# Side-chain swaps in a minibinder against ribosomal protein uS7

The binder covered a mostly helical surface of small ribosomal subunit protein uS7 from Treponema pallidum subsp. pallidum. This surface combined a nonpolar stretch of the C-terminal helix with neighbouring strands and several charged side chains. All structures and binding outcomes here were computed, and none was measured experimentally.

Target sequence: MGRKRRVSRRVPPPDARYNSVVLAKFICRMMLAGKKATAVGIMYDCLERIQQRTGEEPLPVFTKALENVKPAVEVKSRRVGGSTYQVPMEIRETRREALGMRWIIGAARRRSGRGMSERLAAEILDAYHSTGTAFKRKEDTHRMAEANKAFSHYRW

Starting binder sequence: GFEKYGEQMAEVSKNAKGEDPEDVAKKFKKILKAFKKKLKEAAEAAGDDEDELERINYMKKIYKNFAKGAKKFVKKLKKLEAKEAKHQ

Here is the predicted structure of the unmutated complex.
Amino acid sequence: MGRKRRVSRRVPPPDARYNSVVLAKFICRMMLAGKKATAVGIMYDCLERIQQRTGEEPLPVFTKALENVKPAVEVKSRRVGGSTYQVPMEIRETRREALGMRWIIGAARRRSGRGMSERLAAEILDAYHSTGTAFKRKEDTHRMAEANKAFSHYRW
Amino acid sequence: GFEKYGEQMAEVSKNAKGEDPEDVAKKFKKILKAFKKKLKEAAEAAGDDEDELERINYMKKIYKNFAKGAKKFVKKLKKLEAKEAKHQ
Repeated sequence: MGRKRRVSRRVPPPDARYNSVVLAKFICRMMLAGKKATAVGIMYDCLERIQQRTGEEPLPVFTKALENVKPAVEVKSRRVGGSTYQVPMEIRETRREALGMRWIIGAARRRSGRGMSERLAAEILDAYHSTGTAFKRKEDTHRMAEANKAFSHYRW
Repeated sequence: GFEKYGEQMAEVSKNAKGEDPEDVAKKFKKILKAFKKKLKEAAEAAGDDEDELERINYMKKIYKNFAKGAKKFVKKLKKLEAKEAKHQ
């Protein structure tokens, strides 16, 4: 037995309707209690609502919304000279994607409104237009990292 | 959200030129107290929501760095004030 088991590629098959791996990952992250069919239904209804509201193809709208929410920088702990400092650092793409998806899903769940498809569509459309709770969380992460620079006293 | 505390901290540091370092320290302390209180309230409200707890933990790291940075900033202001008094 080697080191801790690492699953092979963690890329789900593309979703059946749009043939998108990113969309498949998002559906998996939205899934509750292993209910994938429910999550698939919610997501496709959400994308139909987006198309009805915008007149645009929904996959590009989703992709831009996700990109708008992905943070580029966050503060991380580093040890320098026996002291621990909080340093702004670029975020790796896999974590950027994970955070962006998580923030959209979480924000949608916390919205008031009827069903999850409606709430998710509203959140994605807000993110697409550079507003909304998930986008604001990305902005806060960046603003706090930038403000952190003014108070960082890194030695070396 | 929490972004206002970062903005408030930056504004104090931006306007610190010519101010009494102790007054600057008091301004930082007031902001940090409010930030800490808001973090405590958010943690209680989050319960078991892992996404909210992760956000709060991130902001706690920022809070700690602001507290450390504010002390160092005020120390620099006091040092600069003493240096300028020497050259008068």

The 88-residue binder had three helices, with the third making most of the contacts. Each trial applied swaps to the parent sequence, meaning the best binder up to that point, and was compared with it.

## Trial 1

Swapping methionine 59 to lysine, asparagine 65 to glutamine and lysine 76 to glutamate appeared to hurt predicted binding severely. In the parent, Met59 lay against target Asp140 and Met144, Asn65 hydrogen-bonded to target Asn148 and Ser152, and Lys76 had no stable partner. The variant could not be placed reliably. A charge beside target Met144 or a mismatched amide length may have contributed.

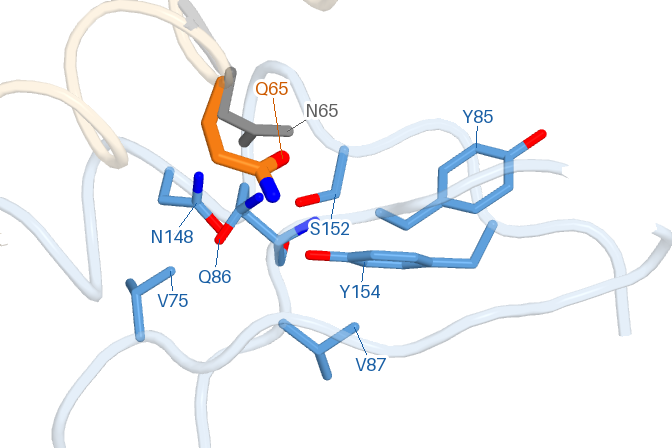
Asparagine 65 to glutamine is overlaid on the parent's pose near target Gln86, Asn148 and Ser152, with the old side chain gray, the new one orange and target residues blue. In every panel, a dashed line is a polar contact in that particular model; the text goes by what most predictions agree on, which may be fewer bonds.

## Trial 2

After swaps of glutamate 3 to leucine, phenylalanine 28 to asparagine and lysine 61 to isoleucine, predicted affinity was lower. Glu3 had touched target Asp140 and Arg143, Phe28 in the second helix had met target Phe151, and Lys61 had met target Gln86. The new binding geometry was uncertain, leaving the loss of aromatic packing as one possible cause.

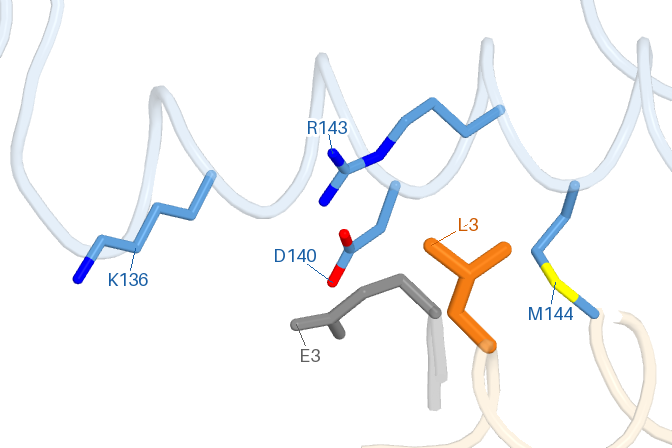
Glutamate 3 to leucine is shown near target Asp140, Arg143 and Met144.

## Trial 3

Computed against the parent sequence, serine 13 to proline, glutamate 52 to aspartate and phenylalanine 66 to glutamate were together strongly negative for binding. Phe66 had nestled among target Met144, Ala147, Asn148 and Phe151, while Glu52 paired with target Arg110. No dependable complex emerged. A carboxylate probably suited that largely nonpolar patch poorly, and proline may also have distorted the first helix.

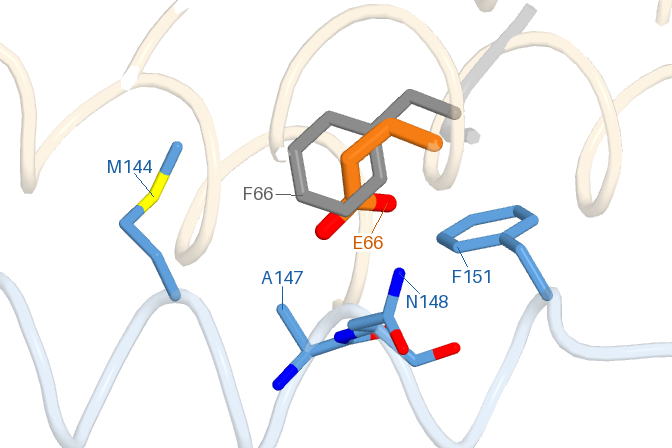
Phenylalanine 66 to glutamate is overlaid on the parent's pose beside target Met144, Ala147, Asn148 and Phe151.

## Trial 4

According to the prediction, the phenylalanine 73 to isoleucine variant bound far better than the parent sequence. Phe73, in the third helix, had made no consistent contact, whereas Ile73 rested on target Phe151. Binder Ser13 also settled against that ring, and Glu3 gained a salt bridge to target Arg143. The smaller, branched side chain may have let both helices seat more closely. The swap was carried forward.

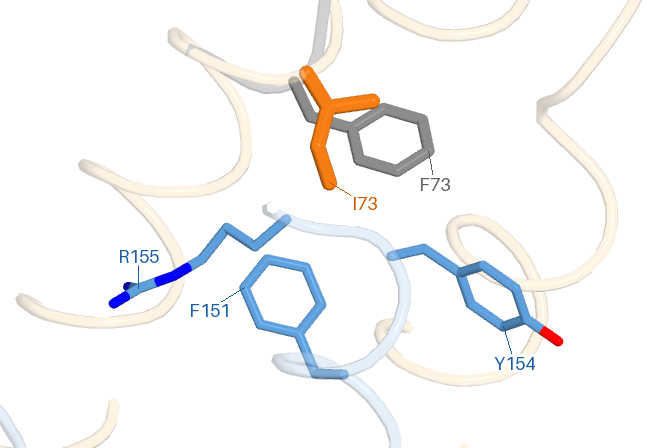
Phenylalanine 73 to isoleucine is shown near target Phe151, Tyr154 and Arg155, with the old binder overlaid on the new pose.

## Trial 5

Swapping glutamate 7 to tryptophan, phenylalanine 28 to tryptophan and glutamate 52 to tyrosine was expected to loosen binding greatly. Trp7 reached target Glu146, Ala147 and Ala150, Trp28 stayed on target Phe151, and Tyr52 stayed on target Arg110. However, the glutamates' salt bridges to target Arg143 and Arg110 disappeared, and aromatic bulk apparently did not compensate.

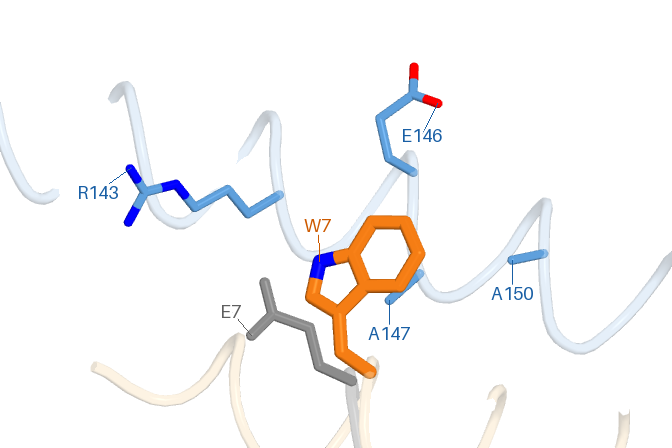
Glutamate 7 to tryptophan is shown with target Arg143, Glu146, Ala147 and Ala150.

## Trial 6

The swap of lysine 14 to tyrosine seemed to impair modelled binding. Lys14, in the first helix, had leaned on target Tyr154, but the new ring found no lasting partner. Binder Glu7 also lost its salt bridge to target Arg143. The flexible lysine probably fitted this edge better than a rigid ring.

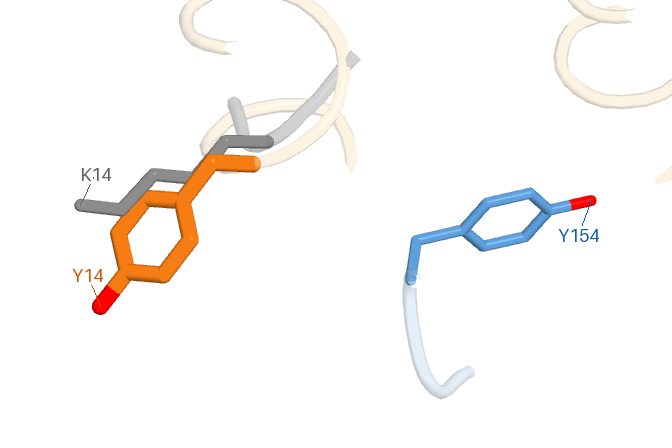
Lysine 14 to tyrosine is shown beside target Tyr154.

## Trial 7

Following swaps of glutamate 3 to serine, lysine 61 to glycine and isoleucine 62 to leucine, computed affinity was higher. Glu3 had placed a negative charge near target Asp140. Ser3 gave up the salt bridge to target Arg143 but hydrogen-bonded to both residues, and the backbone of binder Phe2 also bonded to Asp140. Leu62 kept target Val75 and Met144 and added Asn148, while position 61 remained marginal. Reduced repulsion and closer packing were both plausible causes. All three swaps were carried forward.

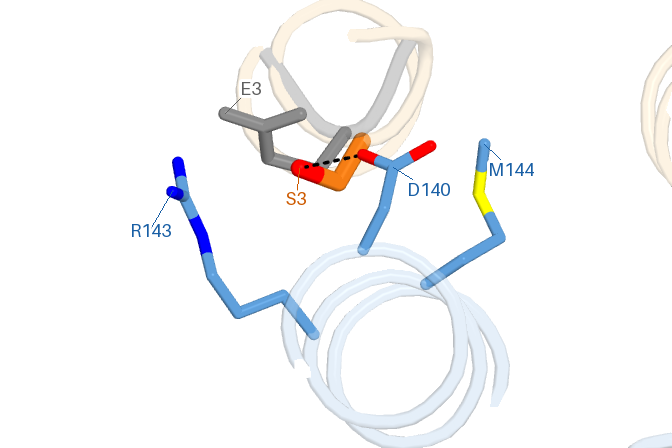
Glutamate 3 to serine is shown with target Asp140, Arg143 and Met144.

## Trial 8

For aspartate 49 to leucine, asparagine 65 to aspartate and leucine 77 to proline, the computed outcome was far worse than for the new parent sequence. Loop residue Asp49 had paired with target Arg110, Asn65 had bonded to target Asn148, and Leu77 had touched target Trp156. The variant's placement was unresolved. Losing the charge pair and putting proline in a helix could each have mattered.

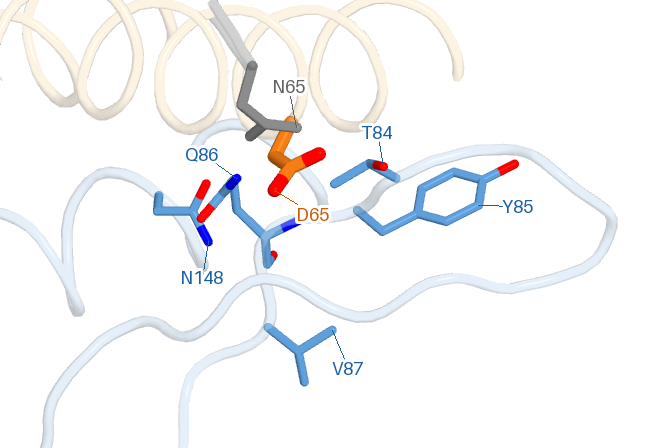
Asparagine 65 to aspartate is overlaid on the parent's pose near target Gln86 and Asn148.

## Trial 9

The variant combining phenylalanine 2 to leucine, lysine 17 to glutamine and glycine 69 to methionine was predicted to bind worse than the parent sequence. Leu2 retained the backbone bond to target Asp140, and Gln17 still met target Trp156. Met69 pressed on target Phe151, which glycine had only grazed, while binder Leu80 lost target Trp156. The added bulk may have displaced the end of the third helix.

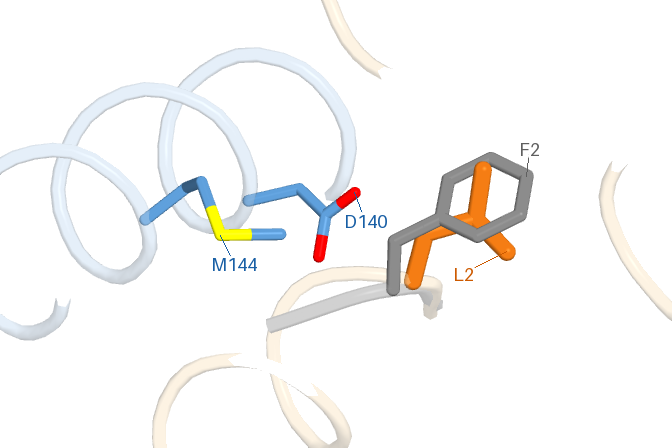
Phenylalanine 2 to leucine is shown near target Asp140 and Met144.

## Trial 10

Swapping aspartate 49 to valine, arginine 55 to glutamate and tyrosine 58 to valine left the binder less tightly bound in the prediction. Glu55 turned a repulsion with target Arg137 into a salt bridge. However, Val49 lost the pairing with target Arg110, and Val58, though still touching target Val75, lacked the tyrosine's bond to that backbone and its packing against target Glu74 and Thr141. These losses probably outweighed the new pair.

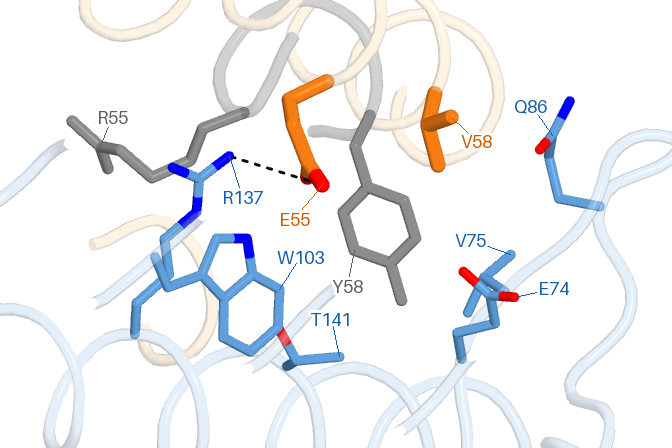
Tyrosine 58 to valine and arginine 55 to glutamate are shown with target Glu74, Val75, Arg137 and Thr141.

## Trial 11

On its own, phenylalanine 66 to lysine appeared to damage predicted binding severely. The ring had contacted target Met144, Ala147, Asn148 and Phe151, and no reliable arrangement was found without it. Together with the glutamate in trial 3, this suggested a hydrophobic anchor that tolerated neither charge.

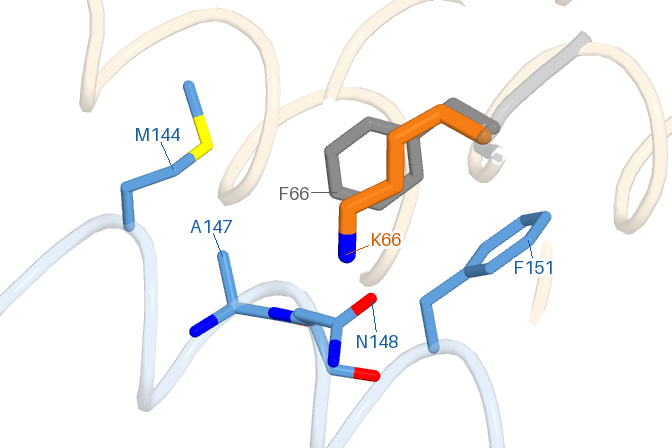
Phenylalanine 66 to lysine is overlaid on the parent's pose among target Met144, Ala147, Asn148 and Phe151.

## Trial 12

With alanine 10 to methionine, glutamate 54 to alanine and tyrosine 58 to glutamine, modelled affinity fell. Met10 kept target Ala150 but exchanged Phe151 for Tyr154. Ala54 lost the salt bridge to target Arg102, and Gln58 only brushed target Val75 and Gln86. As in trial 10, removing Tyr58 was a plausible but unisolated cause.

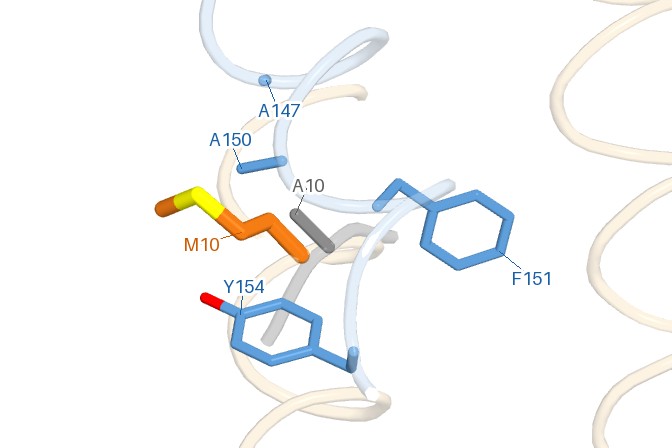
Alanine 10 to methionine is shown near target Ala150, Phe151 and Tyr154.

## Trial 13

Computed against the parent sequence, leucine 62 to tyrosine was essentially flat for binding. Tyr62 preserved contacts with target Val75, Met144 and Asn148 and added Ala145. This site between strand and helix apparently had room for a ring without rewarding it, and leucine was retained.

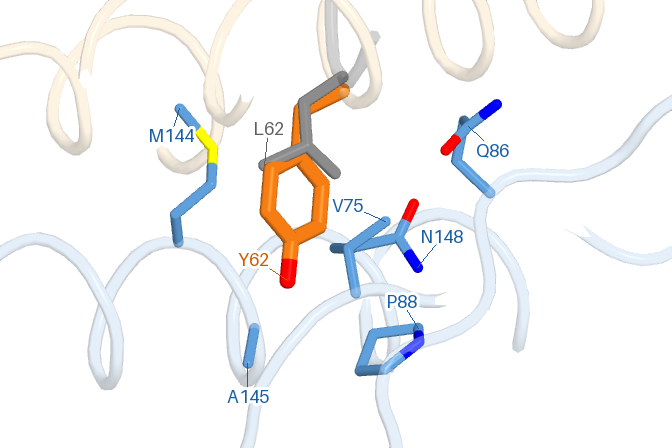
Leucine 62 to tyrosine is shown with target Val75, Met144, Ala145 and Asn148.

## Trial 14

According to the prediction, the lysine 76 to leucine variant bound about as well as the parent sequence. Both side chains lay against target Trp156, and leucine also reached target Tyr154. Lysine's hydrocarbon stem may already have supplied enough packing. The swap was not kept.

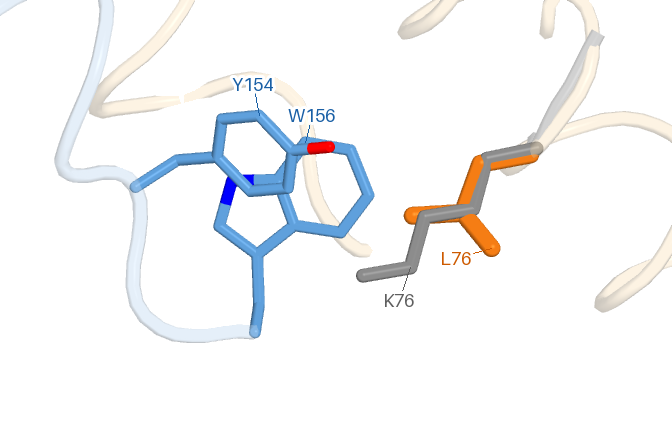
Lysine 76 to leucine is shown beside target Tyr154 and Trp156.

## Trial 15

Swapping asparagine 65 to tyrosine was expected to leave binding about as tight. Tyr65 replaced the hydrogen bond to target Asn148 with bonds to target Ser152 and Arg155, and added packing against target Tyr85. Meanwhile, binder Met59 and Phe66 lost contact with target Asp140 and Ala147, respectively. Gains and losses may have cancelled, and Asn65 stayed.

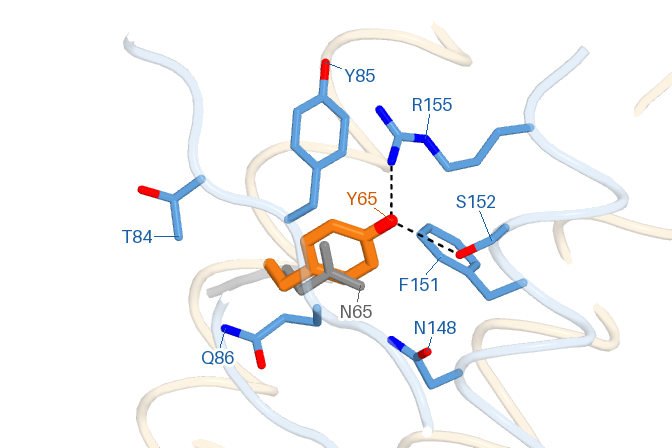
Asparagine 65 to tyrosine is shown with target Tyr85, Gln86, Asn148, Ser152 and Arg155.

## Trial 16

Together, aspartate 49 to glutamine, methionine 59 to arginine and glycine 69 to histidine seemed to weaken computed binding sharply. The parent residues had faced target Arg110, Met144 and Phe151, respectively, but the variant adopted no trustworthy position. As in trial 1, a positive charge replaced Met59, although a lost salt bridge or crowding at position 69 could also have been responsible.

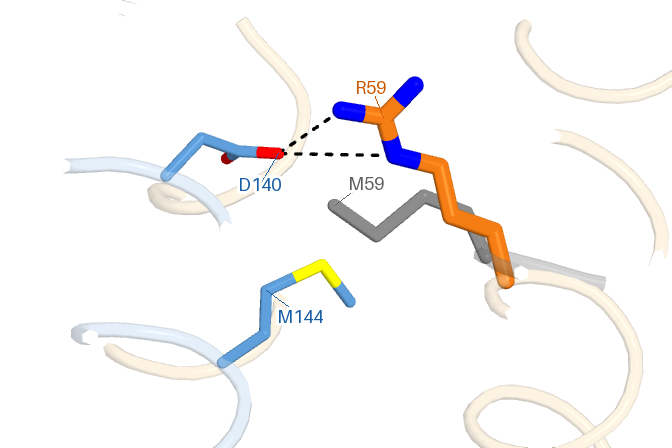
Methionine 59 to arginine is shown near target Asp140 and Met144.

## Trial 17

After the swap of glycine 61 to lysine, predicted affinity was about unchanged. Glycine had scarcely reached target Gln86, and the restored lysine only skimmed target Ser77 and Gln86. This reversal suggested that the gain in trial 7 came from Ser3, Leu62 or both. Gly61 was retained.

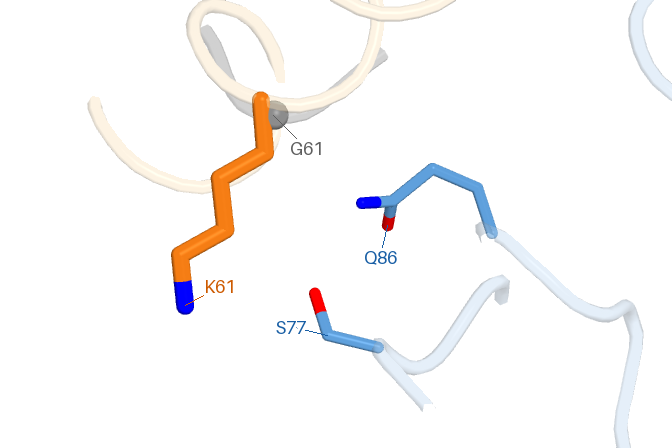
Glycine 61 to lysine is shown beside target Ser77 and Gln86.

## Trial 18

Relative to the parent sequence, alanine 10 to phenylalanine, glutamate 54 to histidine and leucine 62 to phenylalanine were computed to be negative for binding. Phe10 exchanged target Phe151 for Tyr154, and His54 traded the salt bridge to target Arg102 for a hydrogen bond to target Arg95. Phe62 added target Pro88 and Ala145, while binder Tyr58 lost its bond to the target Val75 backbone. Because position 62 had tolerated tyrosine, positions 10 and 54, also altered in trial 12, were the likelier causes.

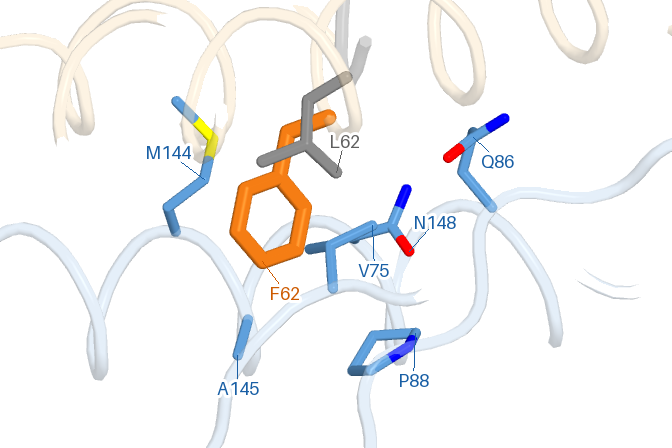
Leucine 62 to phenylalanine is shown with target Val75, Pro88, Met144, Ala145 and Asn148.

## The highest-ranked design

The best design carried phenylalanine 73 to isoleucine, glutamate 3 to serine, lysine 61 to glycine and isoleucine 62 to leucine. It ranked far above the start in predicted binding, and its interface was modelled with confidence.

Final binder sequence: GFSKYGEQMAEVSKNAKGEDPEDVAKKFKKILKAFKKKLKEAAEAAGDDEDELERINYMKGLYKNFAKGAKKIVKKLKKLEAKEAKHQ

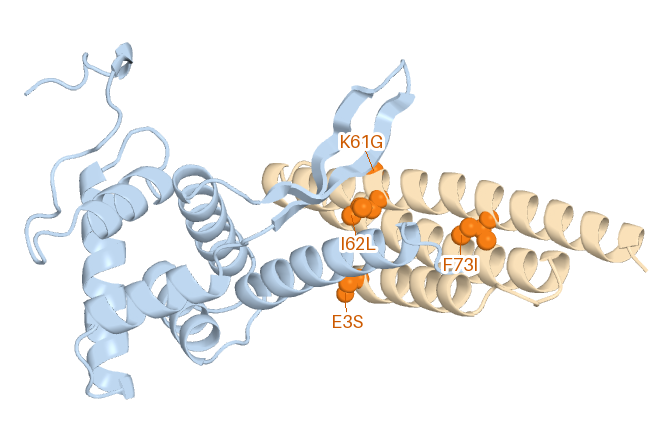
The final complex is shown with the target pale blue, the binder pale orange and side chains differing from the start as orange spheres.

## What the predictions favored

The predictions favored a hydrophobic binder face over target Met144 and Phe151. Single swaps gave the firmest support, for phenylalanine over lysine at binder position 66, isoleucine over phenylalanine at 73, and lysine over tyrosine at 14. Position 62 accepted leucine or tyrosine, and positions 61, 65 and 76 also allowed some variation.

Combined swaps pointed less directly to a small hydrogen-bonding residue at position 3 beside target Asp140, a nonpolar Met59, and a Tyr58 able to bond to the target Val75 backbone. They also favored acidic residues at binder positions 7, 49, 52 and 54, opposite target Arg143, Arg110 and Arg102.

The changes to avoid were charge at position 66 and, less certainly, positive charge at 59, bulk at 10 or 69, and proline within helices. Extra contacts alone did not ensure better predicted binding, particularly when they came at the expense of existing salt bridges.